# Antibody recognition of Photorhabdus SctK

The target was SctK, a type III secretion component protein from Photorhabdus.

Target sequence: MVTALTPYQFRFCPASYIHSDHLSPEWLTVLSSLPEWRHSPRLNGLLLTQFDLNVDYELPTGLGNIALLEQSCLEQLLTWLGALLHGQAIRHCLMATELRHLHDSLGKEGHRFCLKYLDIIIGNWPTGWQRSLPPEINANYFRTSALQFWLTAMESPPIDFAKRLSLRLPSYENLAAWPVSQAERPLAQALCLKLAKQVNTECYHLLK

Starting antibody Fv, numbered sequentially along each chain: VH: EVQLQQSGAELVKPGASVKLSCTASGFIVTTNYVHWVKQRPEKGLEWIGRIRPKSGSIKYDPKFQDKATITADTSSNTAYLQLSSLTSEDTAVYYCAGRDGFPKIYWGQGTTLTVSS VL: DIQMTQSPASLSASVGETVTITCRASGNIEEYLAWYQQKQGKSPQLLVYNAFFLADGVPSRFSGSGSGTQYSLKINSLQPEDFGSYYCQHSYYYPYTFGGGTKLEIK

Here is the predicted structure of the unmutated complex.
Amino acid sequence: MVTALTPYQFRFCPASYIHSDHLSPEWLTVLSSLPEWRHSPRLNGLLLTQFDLNVDYELPTGLGNIALLEQSCLEQLLTWLGALLHGQAIRHCLMATELRHLHDSLGKEGHRFCLKYLDIIIGNWPTGWQRSLPPEINANYFRTSALQFWLTAMESPPIDFAKRLSLRLPSYENLAAWPVSQAERPLAQALCLKLAKQVNTECYHLLK
Amino acid sequence: EVQLQQSGAELVKPGASVKLSCTASGFIVTTNYVHWVKQRPEKGLEWIGRIRPKSGSIKYDPKFQDKATITADTSSNTAYLQLSSLTSEDTAVYYCAGRDGFPKIYWGQGTTLTVSS
Amino acid sequence: DIQMTQSPASLSASVGETVTITCRASGNIEEYLAWYQQKQGKSPQLLVYNAFFLADGVPSRFSGSGSGTQYSLKINSLQPEDFGSYYCQHSYYYPYTFGGGTKLEIK
């Protein structure tokens, strides 16, 4: 089952999908003793206020349905997209230490996918879509940078949508910026859909 | 909304040490990357370092590696900057700043440190 | 370490004028560049992130540009509230160094 959230849950129920990285350790200790905290109406209300999440927005269609994905599918999709967006740099990682960090971040399968599909999924990568690796390689970097690319491909998603989607991932201090022009946006959307098809056919049908 | 509250102004003698604090004042939310920045009178901003409180990961500018010690207490949502062997060059306003991956940075109000004999 | 060279160090301009402030990085920073405004006696505030993007609530008269090692902040049609100090900062490799700053004063 590739979906875990309804549009209602995504809009009104941030407790059901918030990554614990956004919660204080003190509150996580209290919440861990409450096994149904992710369904708490009171906590949902507090989170909407604390993160300034307005409820009056329109859920984007197509690529916006990424917001409803089951967590493991969401993470795999963004990890593999993040790998592709750094694939030229990843191809040049030869040292054992670098490879170990890549495997910890991408998994062996994600690394292999990246190397196999880098030149196949797009014939010519647009200027600025291939980035250098950061000094510290980790899964959070790949997923958050890929999420920013996905949001850029979506054509001005509502800020309250983007805020909620970002809460599904651990925080990261730097946002990646992607130079996707208006003319290039259909290619960015096609990349996202082609990737989804390789990851999971049900994800592809949801996002198409 | 996360707000960062810094400790009050300090007047200290050369050679002493001082520990400055930066506390997140939100109820259930936190800031996951806390940076420290120095600004001497009529001077620019200097980045000192950064801590990720949940992991304990710390990075310093090499210029401050022997001067500054950054720590955090996750149970109180507080980050600390300890400055040792104080000299007149340490007289400055010290800011903390929180970054959480949103395009917003939460700045503390600054703490004035005066090192004077 | 990457060093940021910011120019000019000070700038006088009248309300309504357009000004440009520049930062040069000693190495490629891949557009991981921020611009901050600091009013006298206040904490810095983010204006631009990732070289191009305005932070929430920042007026559209501000714009960022650049790539590689060369970056600029442009302020169109200066308003009275725009006078103050401006800093660039990169966030590519630690340490995340600031430029030397630009003091924008009313002419």
């Amino acid at each position: 089952m590739v979906t875990a959230l309804t549009p209602y849950q995504f809009r009104f129920c941030p407790a059901s999908y918030i990554h614990s990285d956004h919660l204080s350790p003190e509150w996580l200790t209290v919440l861990s003793s409450l096994p149904e905290w992710r369904h708490s109406p009171r906590l949902n209300g507090l989170l909407l206020t604390q993160f300034d999440l307005n409820v009056d927005y329109e859920l984007p269609t197509g690529l916006g349905n990424i917001a409803l994905l089951e967590q493991s599918c969401l993470e795999q999709l963004l990890t593999w997209l993040g790998a592709l967006l750094h694939g030229q740099a990843i191809r040049h990682c030869l040292m054992a230490t670098e490879l170990r960090h890549l495997h910890d971040s991408l998994g062996k399968e994600g690394h292999r996918f990246c190397l196999k599909y880098l030149d196949i999924i797009i014939g010519n990568w647009p200027t600025g879509w291939q980035r250098s690796l950061p000094p510290e390689i980790n899964a959070n970097y790949f997923r958050t940078s890929a999420l920013q690319f996905w949001l850029t491909a979506m054509e001005s998603p509502p800020i309250d949508f983007a805020k909620r989607l970002s809460l599904r991932l651990p925080s990261y201090e730097n946002l990646a910026a992607w130079p996707v022009s208006q003319a290039e946006r259909p290619l960015a959307q096609a990349l996202c859909l082609k990737l989804a098809k390789q990851v999971n056919t049900e994800c592809y049908h949801l996002l198409k | 909304e996360v707000q960062l509250q810094q400790s009050g102004a300090e007047l200290v003698k050369p050679g002493a040490s001082v520990k400055l604090s930066c506390t997140a004042s939100g109820f259930i939310v936190t800031t996951n990357y806390v940076h420290w920045v120095k600004q001497r009178p009529e001077k620019g901003l200097e980045w000192i370092g950064r801590i990720r409180p949940k992991s304990g990961s710390i990075k310093y500018d090499p210029k401050f590696q022997d001067k500054a010690t950054i720590t955090a207490d996750t149970s109180s949502n507080t980050a600390y900057l300890q400055l040792s062997s104080l000299t007149s060059e340490d007289t400055a306003v010290y800011y903390c700043a929180g970054r959480d991956g949103f395009p917003k940075i939460y700045w503390g109000q600054g703490t004035t440190l005066t090192v004077s004999s | 370490d990457i060093q940021m060279t910011q120019s000019p160090a000070s700038l006088s301009a009248s309300v309504g004028e357009t000004v440009t402030i520049t930062c040069r990085a000693s190495g490629n920073i891949e557009e991981y560049l921020a611009w901050y405004q600091q009013k006298q006696g206040k904490s810095p505030q983010l204006l631009v992130y990732n070289a191009f993007f305005l932070a929430d609530g920042v007026p559209s008269r501000f714009s960022g540009s650049g790539s590689g090692t060369q970056y600029s902040l442009k302020i169109n049609s200066l308003q009275p509230e725009d006078f103050g100090s401006y800093y660039c900062q990169h966030s590519y490799y630690y340490p995340y160094t600031f430029g030397g700053g630009t003091k924008l004063e009313i002419k």

All structures and binding effects described here were predicted by computation, not measured in a laboratory.

## Trial 1: light N50D and F53Q

The light N50D and F53Q variant was predicted to bind much more weakly than the starting design. In CDR-L2, N50 had hydrogen-bonded to the backbone of target L175, and both residues had rested against target A177. D50 made no lasting contact, while Q53 lay against target I159 instead. Aspartate lacks asparagine's donor group, which may explain the lost bond, though neither substitution was isolated.

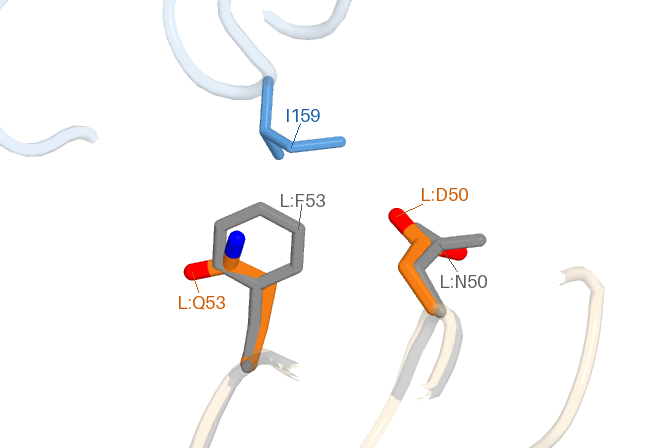
Light N50D and F53Q near target I159, with the old binder overlaid on the new pose (old side chains gray, new ones orange, target residues blue). These views use one predicted model apiece and draw its polar contacts as dashes; the description keeps to bonds found in a majority of the models.

## Trial 2: heavy K54H and D100L

Heavy K54H with D100L left predicted binding about unchanged. K54 in CDR-H2 had hydrogen-bonded to the backbone of target S20, D21 and L23, whereas the shorter histidine kept only the D21 bond and leaned on D21 and P25. In CDR-H3, D100 had grazed target S171, and L100 met target F51. New nonpolar contact may have offset the lost bonds. The starting design remained the running best.

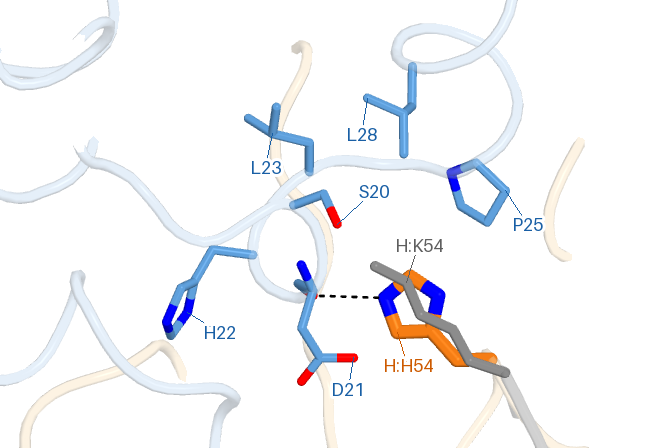
Heavy K54H with target S20 to L23, P25 and L28.

## Trial 3: heavy T30D

Heavy T30D was computed to be strongly unfavorable. T30 in CDR-H1 had lain against target L23 and S24, with a main-chain hydrogen bond to H22. The variant could not be placed reliably on the target. A carboxylate may be costly beside a leucine and near the acidic target D21, but that is only an inference.

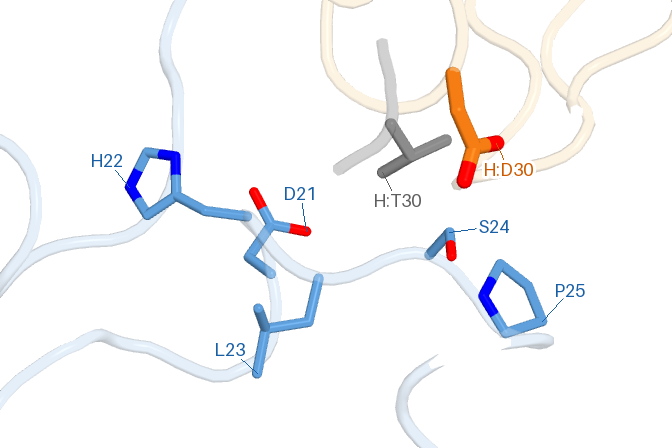
Heavy T30D with target D21 to P25.

## Trial 4: heavy V29Y and R50H

Combining heavy V29Y and R50H was predicted to impair binding severely. V29 in CDR-H1 had nestled against target Q50 and F51, and R50 in CDR-H2 had just reached target E173. No dependable model of the complex emerged. Tyrosine may have crowded the valine's site, or histidine may have removed a useful charge near the glutamate.

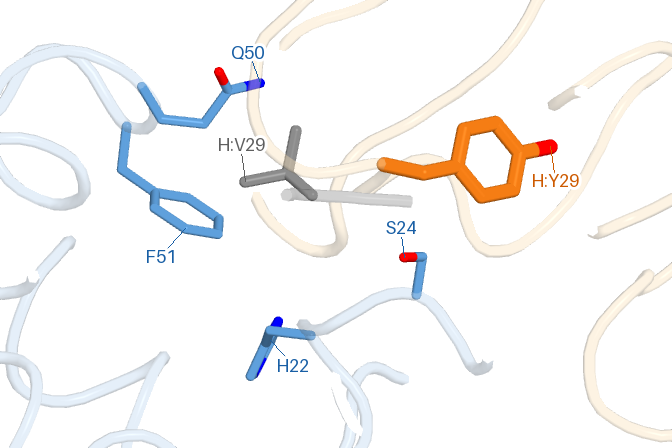
Heavy V29Y with target H22, S24, Q50 and F51.

## Trial 5: heavy F27I and light Y49N

With heavy F27I and light Y49N, the antibody was predicted to bind far more weakly. F27 in CDR-H1 had bonded to target W27 through its own backbone, and the framework residue Y49 had no persistent target contact. The variant's placement was uncertain. These contacts do not explain the loss, although either aromatic ring might have supported neighboring loops.

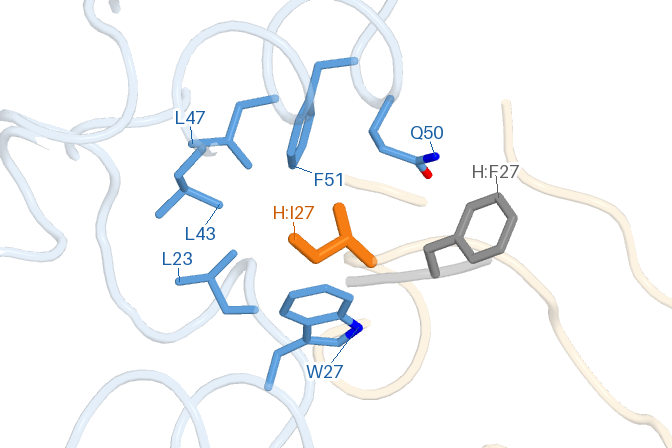
Heavy F27I with target L23, W27, L43, L47, Q50 and F51.

## Trial 6: heavy Y33R and light N50L

Heavy Y33R together with light N50L was computed to be highly unfavorable. Y33 in CDR-H1 had rested against target Y172 and E173, and light N50 had bonded to the target L175 backbone. The model settled on no trustworthy arrangement. Arginine gave up the aromatic ring, and leucine's side chain cannot hydrogen-bond, so either could have been responsible.

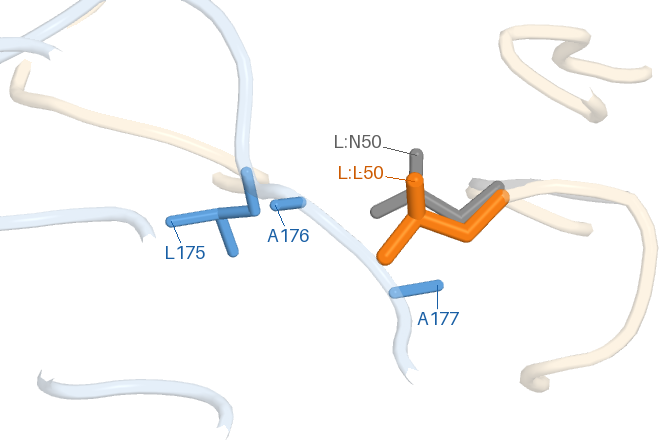
Light N50L with target L175, A176 and A177, the variant overlaid on the earlier design's pose.

## Trial 7: light Y49G

Light Y49G alone was predicted to impair binding greatly. Although Y49 had no regular contact with the target, removing its side chain left the binding mode unresolved. Direct contacts offer no explanation. Together with trial 5, the result suggested that this tyrosine braces the binding loops.

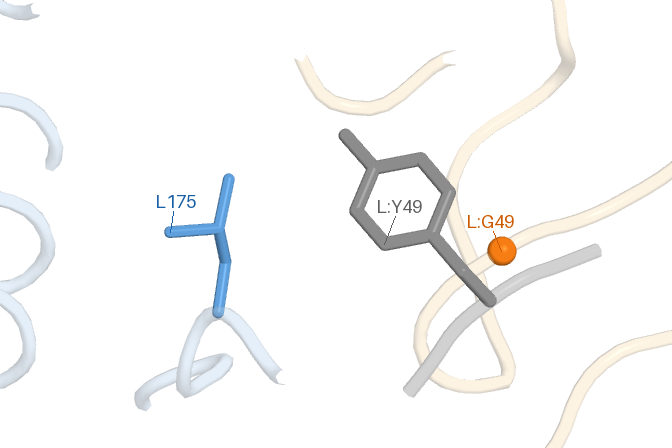
Light Y49G with target L175.

## Trial 8: heavy T30D and light Y92W

The pairing of heavy T30D and light Y92W was predicted to bind more tightly. In CDR-L3, Y92 had only skimmed target S132, L133 and P135, whereas the larger tryptophan lay against L133, P134 and P135. Heavy D30 kept contact with target S24 but lost the main-chain bond to H22, and neighboring heavy T31 settled against target H22 and L23.

Because T30D alone had been unfavorable, the gain probably came from the indole covering this nonpolar, proline-rich loop, although Y92W was not tested alone. Both substitutions entered the running best.

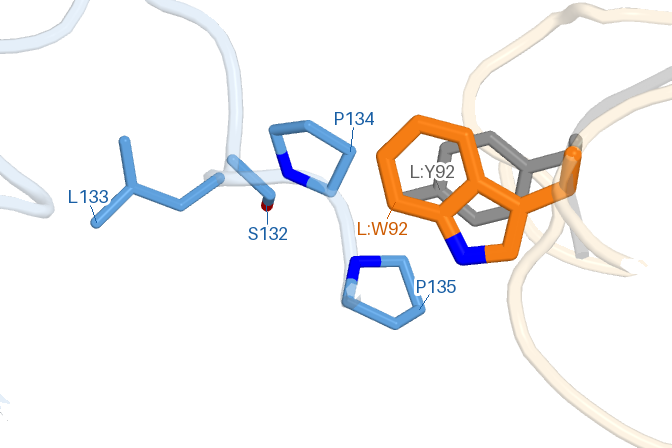
Light Y92W with target S132 to P135.

## Trial 9: heavy R52Y and F102S

Predicted binding became much weaker with heavy R52Y and F102S. R52 in CDR-H2 had formed a salt bridge with target D21 and a hydrogen bond to its backbone, while Y52 merely brushed D21 and S171. In CDR-H3, F102 had only marginal contact with target S166, as did S102 with target L175. The lost charge pair was the likelier cause, though removing the phenyl ring may have contributed.

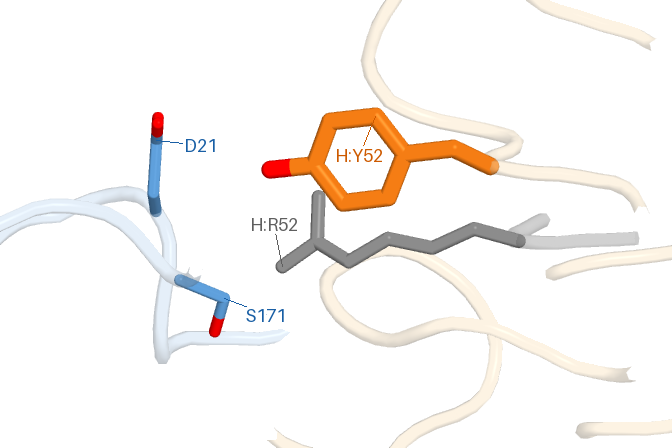
Heavy R52Y with target D21 and S171.

## Trial 10: heavy T31Q

The substitution heavy T31Q was computed to be very unfavorable. T31 in CDR-H1 had fitted against target H22 and L23, and the glutamine variant gave no credible docking geometry. A compact side chain probably suited this close approach better than a long, flexible amide.

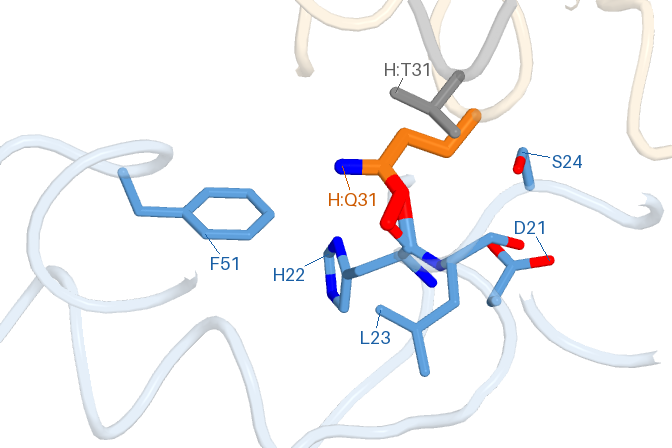
Heavy T31Q with target D21 to S24 and F51.

## Trial 11: heavy Y33R and K54R

Heavy Y33R and K54R were together predicted to impair binding sharply. Y33 had hydrogen-bonded to target S171 and touched E173, while K54 had bonded to the backbone of target S20 and L23. The antibody now adopted a different orientation, with R33 forming salt bridges to target D52 and D160 and R54 making no sustained contact. The new charge pairs apparently did not repay the loss of the original fit. Both Y33R variants fared poorly, but each carried another substitution.

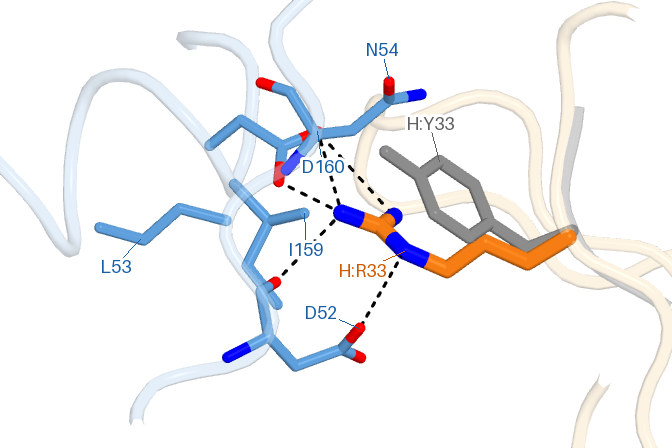
Heavy Y33R with target D52, L53, N54, I159 and D160, the old binder overlaid on the new pose.

## Trial 12: light E30K

The light E30K variant was predicted to bind far more weakly than the running best. E30 in CDR-L1 had hydrogen-bonded to target S132, whereas lysine touched the serine without bonding. The substitution also placed a positive charge near target R131, where repulsion may have added to the loss.

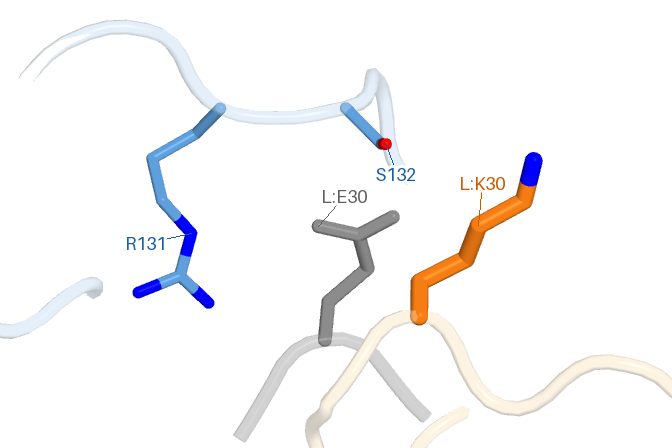
Light E30K with target R131 and S132.

## Trial 13: heavy G101N and light E30Y

Heavy G101N with light E30Y was computed to be favorable. Like the glutamate, light Y30 hydrogen-bonded to target S132, but it also bonded to that residue's backbone and lay against R131. In CDR-H3, G101 had lightly touched target Y172, E173 and L175, and N101 found no stable partner. The contacts pointed to the tyrosine, which offered a hydroxyl and a broad ring without lysine's charge, but the two effects were not separated. Both substitutions were carried forward.

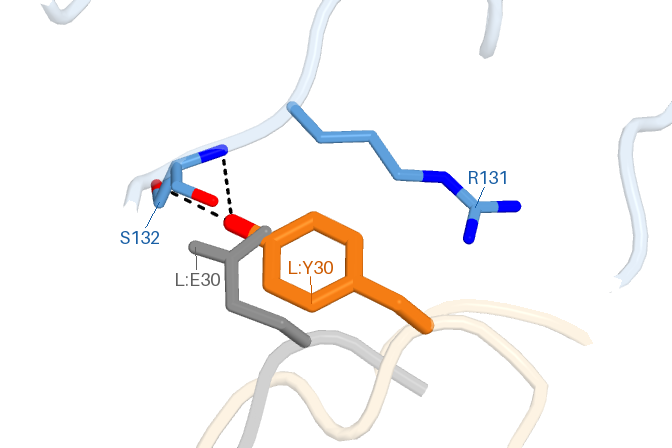
Light E30Y with target R131 and S132.

## Trial 14: light W92G and Y93F

Light W92G plus Y93F was predicted to impair binding heavily. W92 had covered target P134, while glycine scarcely reached P135. F93 preserved the contact that Y93 had made with target P135 but, lacking a hydroxyl, lost the hydrogen bond to E136. CDR-L3 thus gave up both nonpolar surface and a polar link, and either loss may have mattered.

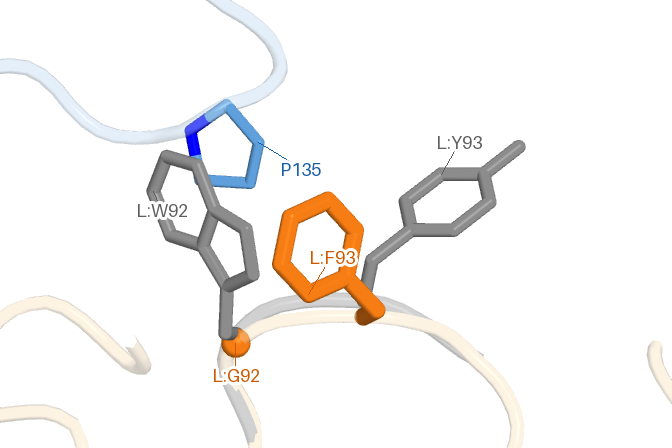
Light W92G and Y93F with target P135, the old binder overlaid on the new pose.

## Trial 15: heavy P103Y

Heavy P103Y was predicted to improve binding. In the running best, P103 in CDR-H3 had no consistent target contact. Tyrosine hydrogen-bonded to the backbone of target Y172 and lay against Y172, N174 and L175. Nearby, heavy F102 regained contact with target L167, and light N50 its bond to the target L175 backbone. The ring probably filled unused space beside this target loop, and the substitution was kept.

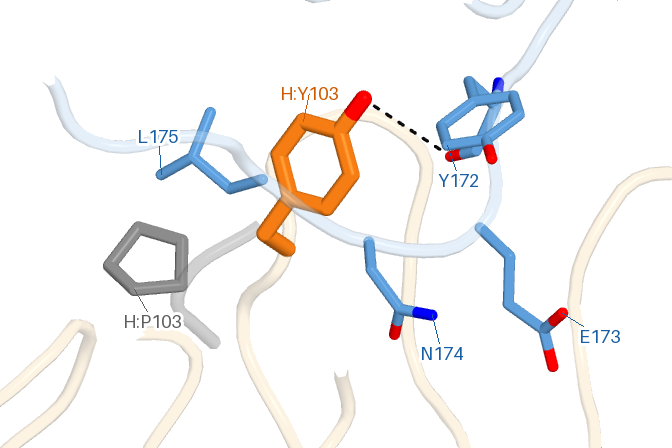
Heavy P103Y with target Y172 to L175.

## What the predictions favor

The best design overall combined heavy T30D, G101N and P103Y with light E30Y and Y92W. It was predicted to bind much more tightly than the start, with a confidently modelled interface.

Final sequence: VH: EVQLQQSGAELVKPGASVKLSCTASGFIVDTNYVHWVKQRPEKGLEWIGRIRPKSGSIKYDPKFQDKATITADTSSNTAYLQLSSLTSEDTAVYYCAGRDNFYKIYWGQGTTLTVSS VL: DIQMTQSPASLSASVGETVTITCRASGNIYEYLAWYQQKQGKSPQLLVYNAFFLADGVPSRFSGSGSGTQYSLKINSLQPEDFGSYYCQHSWYYPYTFGGGTKLEIK

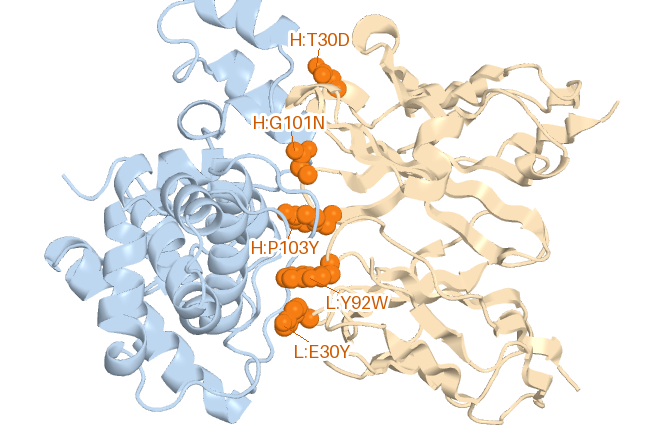
The final complex, with the target pale blue, the binder pale orange and the side chains that differ from the start as orange spheres.

The predictions favored aromatic and hydrogen-bonding side chains around the target loop from Y172 to A177. Heavy Y33 and Y103 and light Y32 and Y49 lay against it, light N50, S91 and Y96 supplied hydrogen bonds, and heavy R50 paired with target E173.

Along target R131 to E136, they favored large rings at light 30, 92 and 93, with tyrosine at 30 and 93 adding hydrogen bonds. Light E31 and heavy K59 complemented the charges of target R131 and E136, respectively.

At target S20 to P25, they favored a compact residue at heavy 31, arginine at heavy 52 for target D21, and a backbone-binding donor at heavy 54. Nearby, heavy N101 bonded to target H22, and heavy F102 met target F51, K163 and L167.

The clearest things to avoid were lysine at light 30, glutamine at heavy 31, glycine at light 49 and aspartate at heavy 30 without the accompanying light W92. Paired substitutions also argued, less conclusively, against replacing heavy Y33 or R52 or light N50, and against trimming the rings of CDR-L3.